User: The target is the molybdopterin synthase catalytic subunit from Pseudomonadota.

Target sequence: MLTVRVEIDDFNQGQEIAALQKKRTDIGAIVTFTGTVRDMTGTLTSLTLEHYPGMTKRELERIGQDAITRWNLLGCTIIHRYGTLKPGENIVLVITTAPHRGDAFKAAEYIMDYLKTSAPFWKKETTKTDSTWVDAKDTDDQAKDRWS

Starting minibinder: GKKILYFAVLVKIKKERPPVFLIEVAEDGEKGEPIENPEEFFKNGRAIGFKDLPKELQEKYRAKAKKLVEEYVKNNPDVSEKKISSIKTYVFEE

This is the structural model for those sequences.
Amino acid sequence: MLTVRVEIDDFNQGQEIAALQKKRTDIGAIVTFTGTVRDMTGTLTSLTLEHYPGMTKRELERIGQDAITRWNLLGCTIIHRYGTLKPGENIVLVITTAPHRGDAFKAAEYIMDYLKTSAPFWKKETTKTDSTWVDAKDTDDQAKDRWS
Amino acid sequence: GKKILYFAVLVKIKKERPPVFLIEVAEDGEKGEPIENPEEFFKNGRAIGFKDLPKELQEKYRAKAKKLVEEYVKNNPDVSEKKISSIKTYVFEE
Repeated sequence: MLTVRVEIDDFNQGQEIAALQKKRTDIGAIVTFTGTVRDMTGTLTSLTLEHYPGMTKRELERIGQDAITRWNLLGCTIIHRYGTLKPGENIVLVITTAPHRGDAFKAAEYIMDYLKTSAPFWKKETTKTDSTWVDAKDTDDQAKDRWS
Repeated sequence: GKKILYFAVLVKIKKERPPVFLIEVAEDGEKGEPIENPEEFFKNGRAIGFKDLPKELQEKYRAKAKKLVEEYVKNNPDVSEKKISSIKTYVFEE
């Protein structure tokens, strides 16, 4: 029911969706979120994501299990990449499945809000001229707080 | 029997360096010792939502986190509390 991977390799969302549907007919809704490396200014050379091995996976498992429990999900997949990524590349995949769409949507939003603020990831943005560790945004904290 | 809890604090320092992890075995019946191999610790560990802890433990671990960060800043004179952009606390059980 819950799948959590923290890995360097890219993922295939179509393959992950198919895995969640295999040999079952009780899913009425599938919600999929893919986060990608955004470059608004054209100056970004890469985004380097780091995490704490083991700890990060356990925190994602907690977040995913909380979502399953809270919205009675039929399935939940969370895949988060680390390492150096280029603009446009995938960062994270969240898939929630449920009998009805309301629970699937809410659960996916809950997972992403908590992942962005609570999961122990940090990122470094690199341009041609410098590299900078990115601070947490106030809007991310506000989004998480509404689930309290 | 008492649960064995592990306590970790992530300290982010504004835009200059990767975060610092301060990890300690929580005292829940045992003395804290440095963790030399954190991956072994997490093999069987389960994360606990900080806000899901009893309030008494939340207050206790906030005080521990504050003390750990203060000691870190004291021992690293080029870091000040003004440079710290966030402090996040994690709790795990076996």

Advisor: Every structure and effect on binding here comes from computation, not experiment.

User: What would you anticipate from A8I and F92L in the binder?

Advisor: A predicted decline, so the start remains the incumbent. On strand 1, I8 keeps A8's contact with target M55. On strand 3, F92 lies against target M55 and R58, whereas L92 only grazes R58. Leucine may cover this patch less well than a flat ring, though the mutations are not separated.

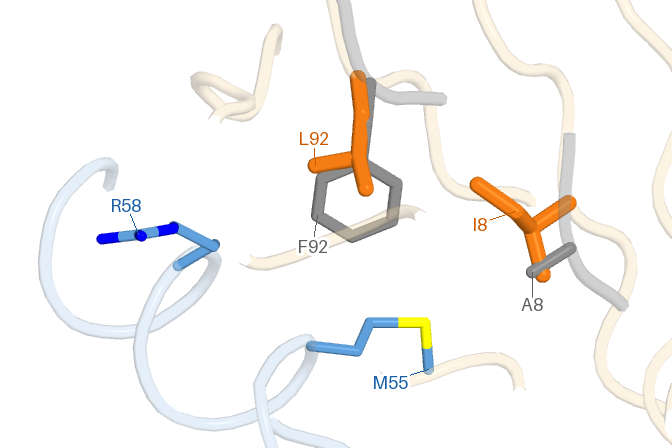
F92L and A8I by target M55 and R58, with old side chains gray, new ones orange and target residues blue. The close-ups each come from a single predicted structure, whose polar contacts are dashed; the discussion ignores those that don't recur across predictions.

User: Suppose Y6L and V20I were introduced. What would happen?

Advisor: Binding would likely improve, and this variant becomes the incumbent. Neither position, on strands 1 and 2, touches the target steadily before or after, so the contacts don't explain the gain.

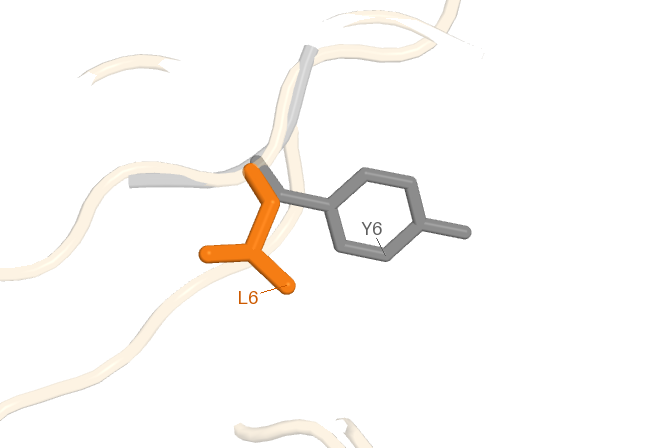
Y6L, with no target residue near enough to draw.

User: Should G49D with K88T be considered a gain-of-binding variant?

Advisor: No, it loses predicted binding. Loop residue D49 forms a salt bridge with target R62, which glycine hardly reached. But on strand 3, the shorter T88 gives up K88's hydrogen bond to the target's T117 backbone. That loss, or reduced loop flexibility, may outweigh the new charge pair.

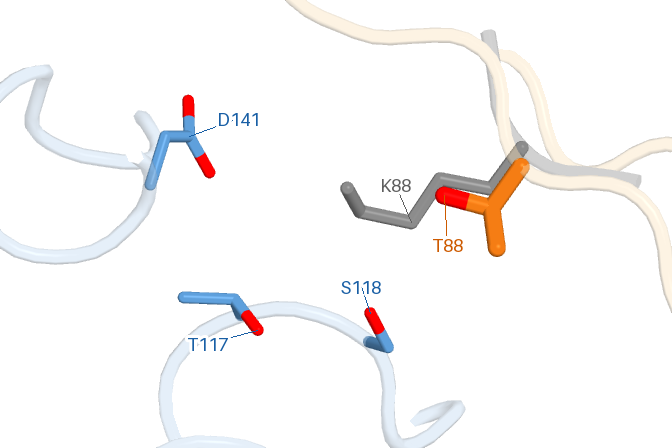
K88T near target T117, S118 and D141.

User: Does binding get worse or better with P18V, G45A and F92Y?

Advisor: Much worse, most likely, and no reliable complex emerges. In the incumbent's loops, P18 rests on target W133 and G45's backbone hydrogen-bonds to target R58. Altered loop geometry could be responsible, as could a hydroxyl at position 92 beside target M55.

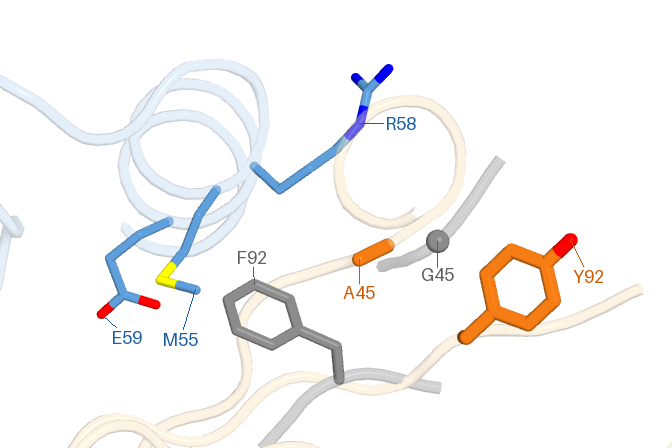
F92Y and G45A overlaid on the incumbent's pose, by target M55, R58 and E59.

User: I'm tempted to drop L10F with G49Q. Would I miss a better binder?

Advisor: No, predicted binding falls sharply. On strand 1, L10 sits against target P120, while F10 meets W122 instead. Q49 makes fuller contact with target R62. The bulkier ring may fit poorly, although both variants replacing G49 have fared worse.

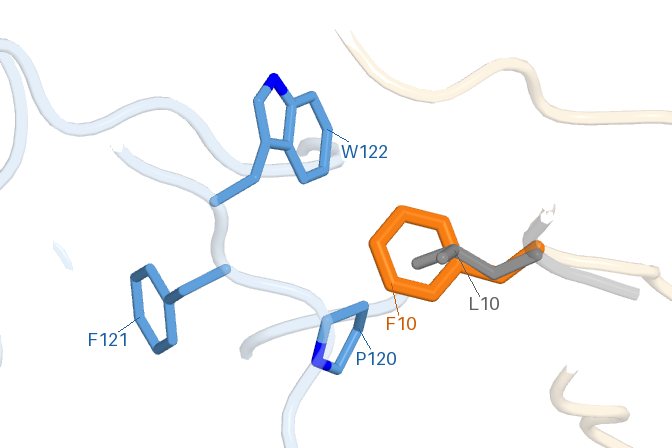
L10F beside target P120, F121 and W122.

User: Would S85N with Y90G disrupt binding?

Advisor: Yes, severely in the prediction, which leaves the pose uncertain. Both sit on strand 3. S85 only brushes target D135, but Y90 contacts target E59, S118 and P120 and hydrogen-bonds to the S118 backbone. Glycine offers neither ring nor hydroxyl, making it the likelier cause.

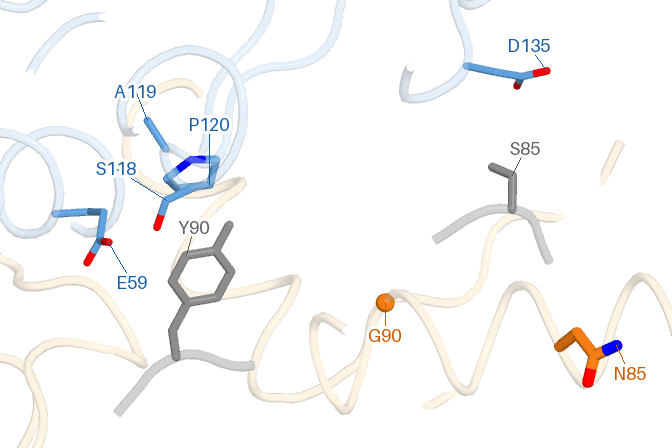
Y90G and S85N overlaid on the incumbent's pose, near target E59, S118, P120 and D135.

User: What would you expect from E39D and F92I?

Advisor: A large predicted decline, with no dependable pose. E39, on helix 1, scarcely meets target P53, and aspartate keeps its charge. I suspect F92I more, since it removes the ring covering target M55 and R58.

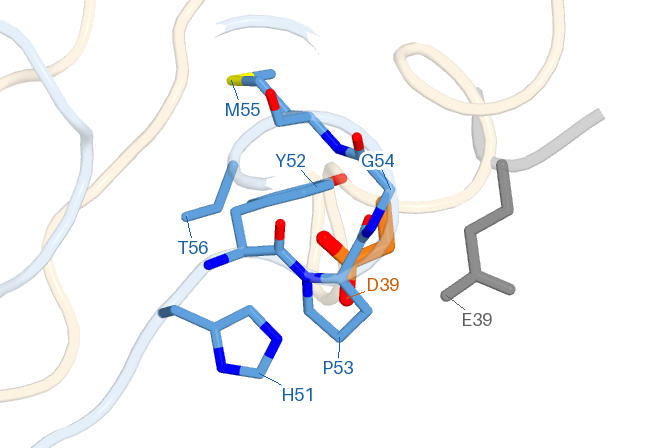
E39D overlaid on the incumbent's pose, near target Y52, P53 and G54.

User: Suppose F21E, I23P and Y90F went in together?

Advisor: Binding would probably weaken greatly, and the binder can't be placed reliably. On strand 2, F21 contacts target Y52, M55 and W122, and I23 contacts Y52. Glutamate brings charge to that nonpolar patch, proline disfavors strands, and F90 lacks the hydroxyl for bonding to target S118. Any could contribute.

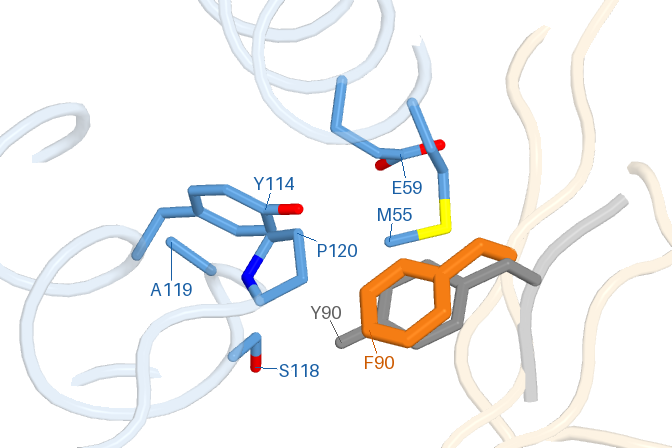
Y90F near target M55, E59, S118 and P120.

User: Does I20V with F42Y count as a gain?

Advisor: No, modelled binding drops. Position 20 still has no steady contact. On helix 1, Y42 keeps F42's contacts with target Y52, G54 and M55 and its backbone bond to R58, but stops leaning on R58. Binder K43 and G45 lose their backbone bonds to that arginine. The hydroxyl may disturb this arrangement, though undoing V20I could also matter.

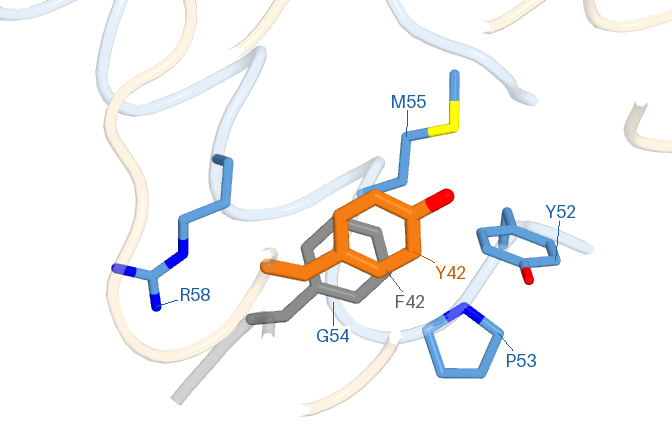
F42Y among target Y52, G54, M55 and R58.

User: Is binding worse or better with K15G, E16N and F21L?

Advisor: Far worse, most likely, with no trustworthy pose. In the loop after strand 1, K15 touches target T132 and E16 skims W133. Leucine may not span target Y52, M55 and W122 as F21 does, but nothing isolates it.

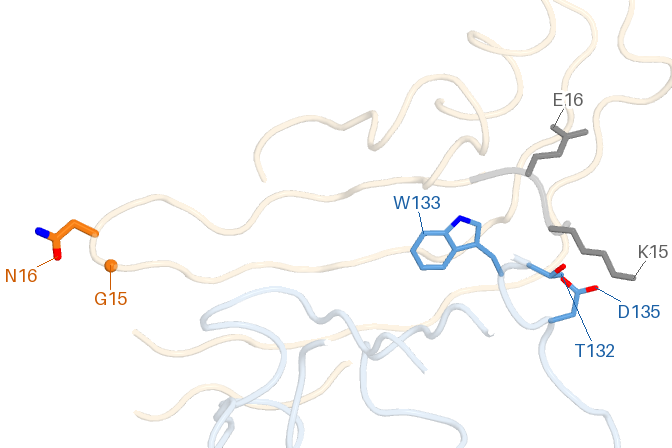
E16N and K15G overlaid on the incumbent's pose, near target T132, W133 and D135.

User: Would skipping F21D with F42M mean missing a better binder?

Advisor: No, binding is expected to decline. D21 hydrogen-bonds to target Y52 but gives up M55 and W122. M42 keeps target Y52 and M55 while losing G54 and R58. Binder L10 and K12 pick up contacts, apparently too little to replace the aromatic rings.

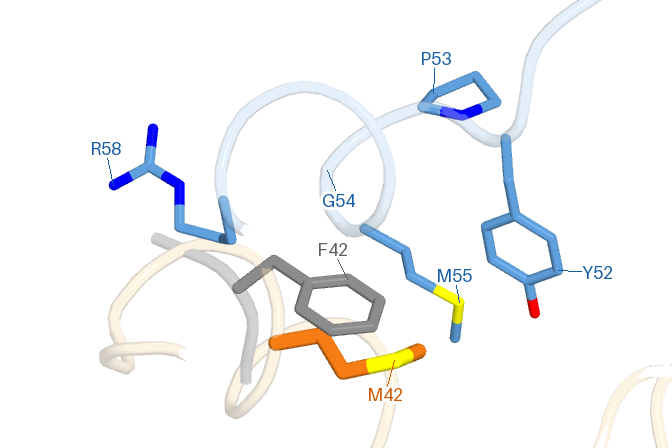
F42M by target Y52, G54, M55 and R58.

User: Would K43A with Y90I disrupt binding?

Advisor: Yes, the predicted loss is large. On helix 1, A43 retains the bond to target R58, which uses the binder's backbone. I90 touches target M55 and E59 but loses P120 and the S118 hydrogen bond, again suggesting that tyrosine's reach and hydroxyl matter.

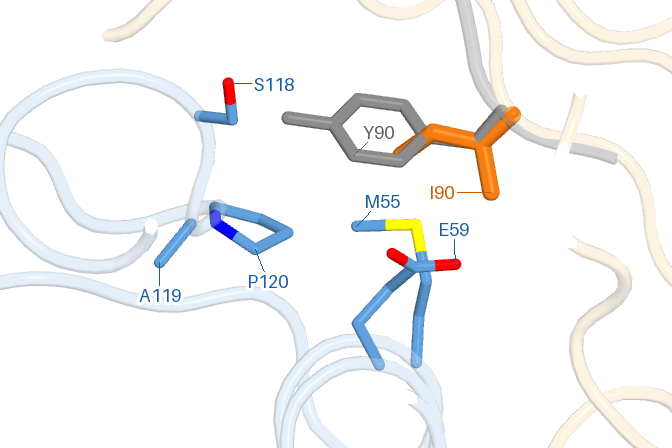
Y90I near target M55, E59, S118 and P120.

User: What do you anticipate for K12Y and K15G?

Advisor: A predicted improvement, making this the incumbent. On strand 1, K12 only grazed target A136, whereas Y12 hydrogen-bonds to the target's F121 backbone. G15 trades target T132 for light contact with W133 and D135, and binder F21 leaves target M55. The new bond plausibly helps, perhaps with glycine letting the loop adjust.

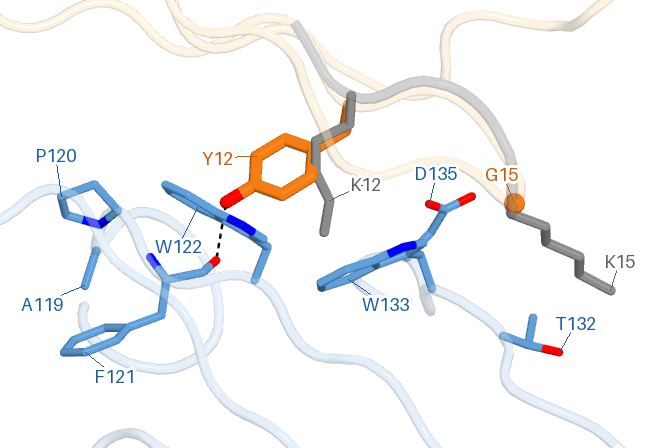
K12Y and K15G near target F121, T132, W133 and D135.

User: Suppose Y12F, K14N and G15I were introduced?

Advisor: Binding would probably weaken sharply. F12 lies against target W122 and D135 but cannot hydrogen-bond to F121. In the loop, N14 swaps a glancing contact with target D135 for one with W133. I15 gains target T132 and a backbone bond with W133, yet binder R17 and P18 lose their contacts with W133 and W122 respectively. The missing hydroxyl or a stiffer loop could be responsible.

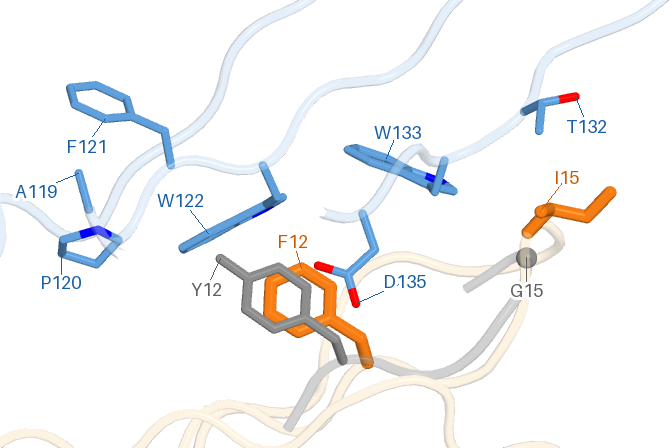
Y12F and G15I near target F121, W122, T132, W133 and D135.

User: Is A8R with A47L and F92M a gain-of-binding variant?

Advisor: No, it loses much of its predicted binding, and the pose shifts. R8 reaches target Y52 as well as M55, but loop residue L47 loses alanine's contacts with target R58 and R62, and M92 keeps only M55. Binder F42 leaves target Y52 and G54. The longer side chains at 8 and 47 may push the binder aside.

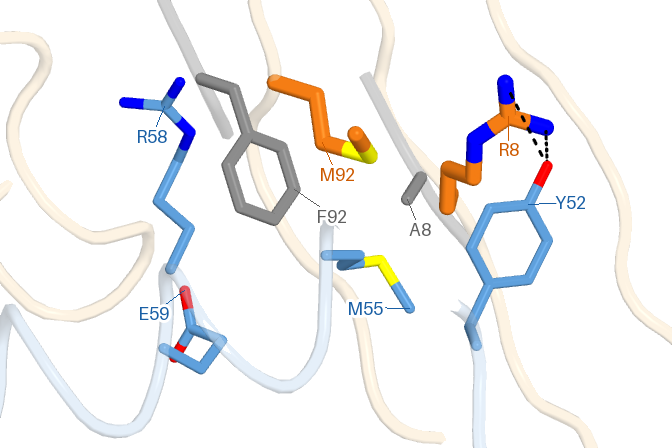
F92M and A8R by target Y52, M55, R58 and E59.

User: Does binding get worse or better with E16G and F21E?

Advisor: Much worse, most likely. G16, like E16, merely skims the target around W133. F21 has no steady target contact in this incumbent, and E21 gains one with target Y52, so lost contacts don't explain it. Perhaps F21 supports the binder's own fold.

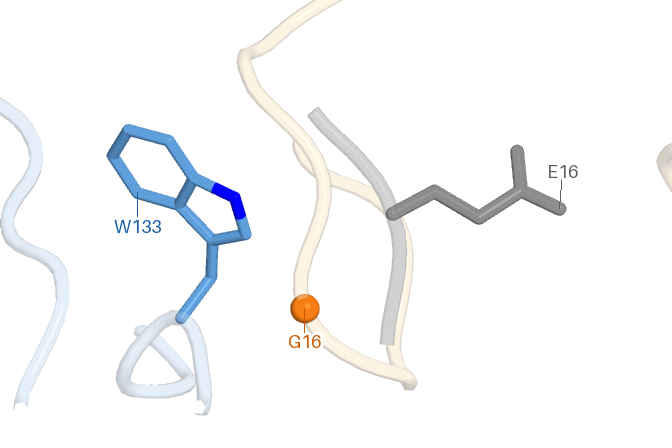
E16G near target W133, with the incumbent overlaid on the variant's pose.

User: If I drop E16G with A26D and T89F, do I miss a better binder?

Advisor: Yes, keep it: predicted binding improves, and it becomes the incumbent. G16 still skims target W133, and neither D26 on strand 2 nor F89 on strand 3 touches the target steadily. However, binder K66 and V69 on helix 2 and I87 on strand 3 now meet target W147, suggesting an indirect effect. E16G's presence here also points to F21E as the previous variant's problem.

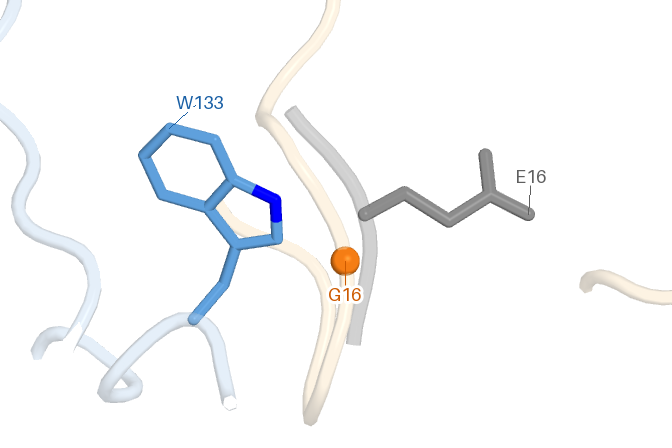
E16G beside target W133.

User: Which design is best overall?

Advisor: This incumbent, predicted to bind far better than the start, with a confidently modelled interface. It carries Y6L, K12Y, K15G, E16G, V20I, A26D and T89F.

Final sequence: GKKILLFAVLVYIKGGRPPIFLIEVDEDGEKGEPIENPEEFFKNGRAIGFKDLPKELQEKYRAKAKKLVEEYVKNNPDVSEKKISSIKFYVFEE

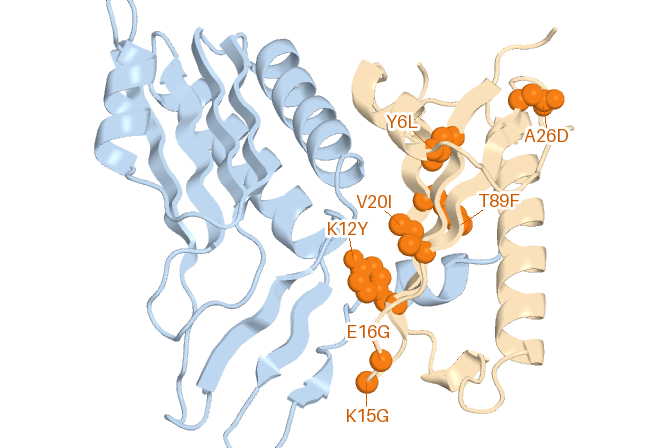
The final complex, with the target pale blue, the binder pale orange and mutated side chains as orange spheres.

User: What does this target want from a binder?

Advisor: The predictions favor nonpolar cover over target Y52, M55, P120 and W122, supplied in the final design by binder L10, P18, I20, L22, F42, Y90 and F92. They favor phenylalanine at 42 and 92, and tyrosine at 12 and 90, whose hydroxyls can reach the target backbone at F121 and S118. Binder K88 bonds to the backbone of target T117, and the binder's backbone at 42, 43 and 45 holds target R58. At the edges, binder R17 pairs with target E50, while K66, V69 and I87 cover target W147.

They disfavor giving up those aromatic rings, enlarging A8, L10 or A47, replacing G15, G45 or G49, and putting an acid at 21. Because the mutations came in groups, each of these preferences is an inference.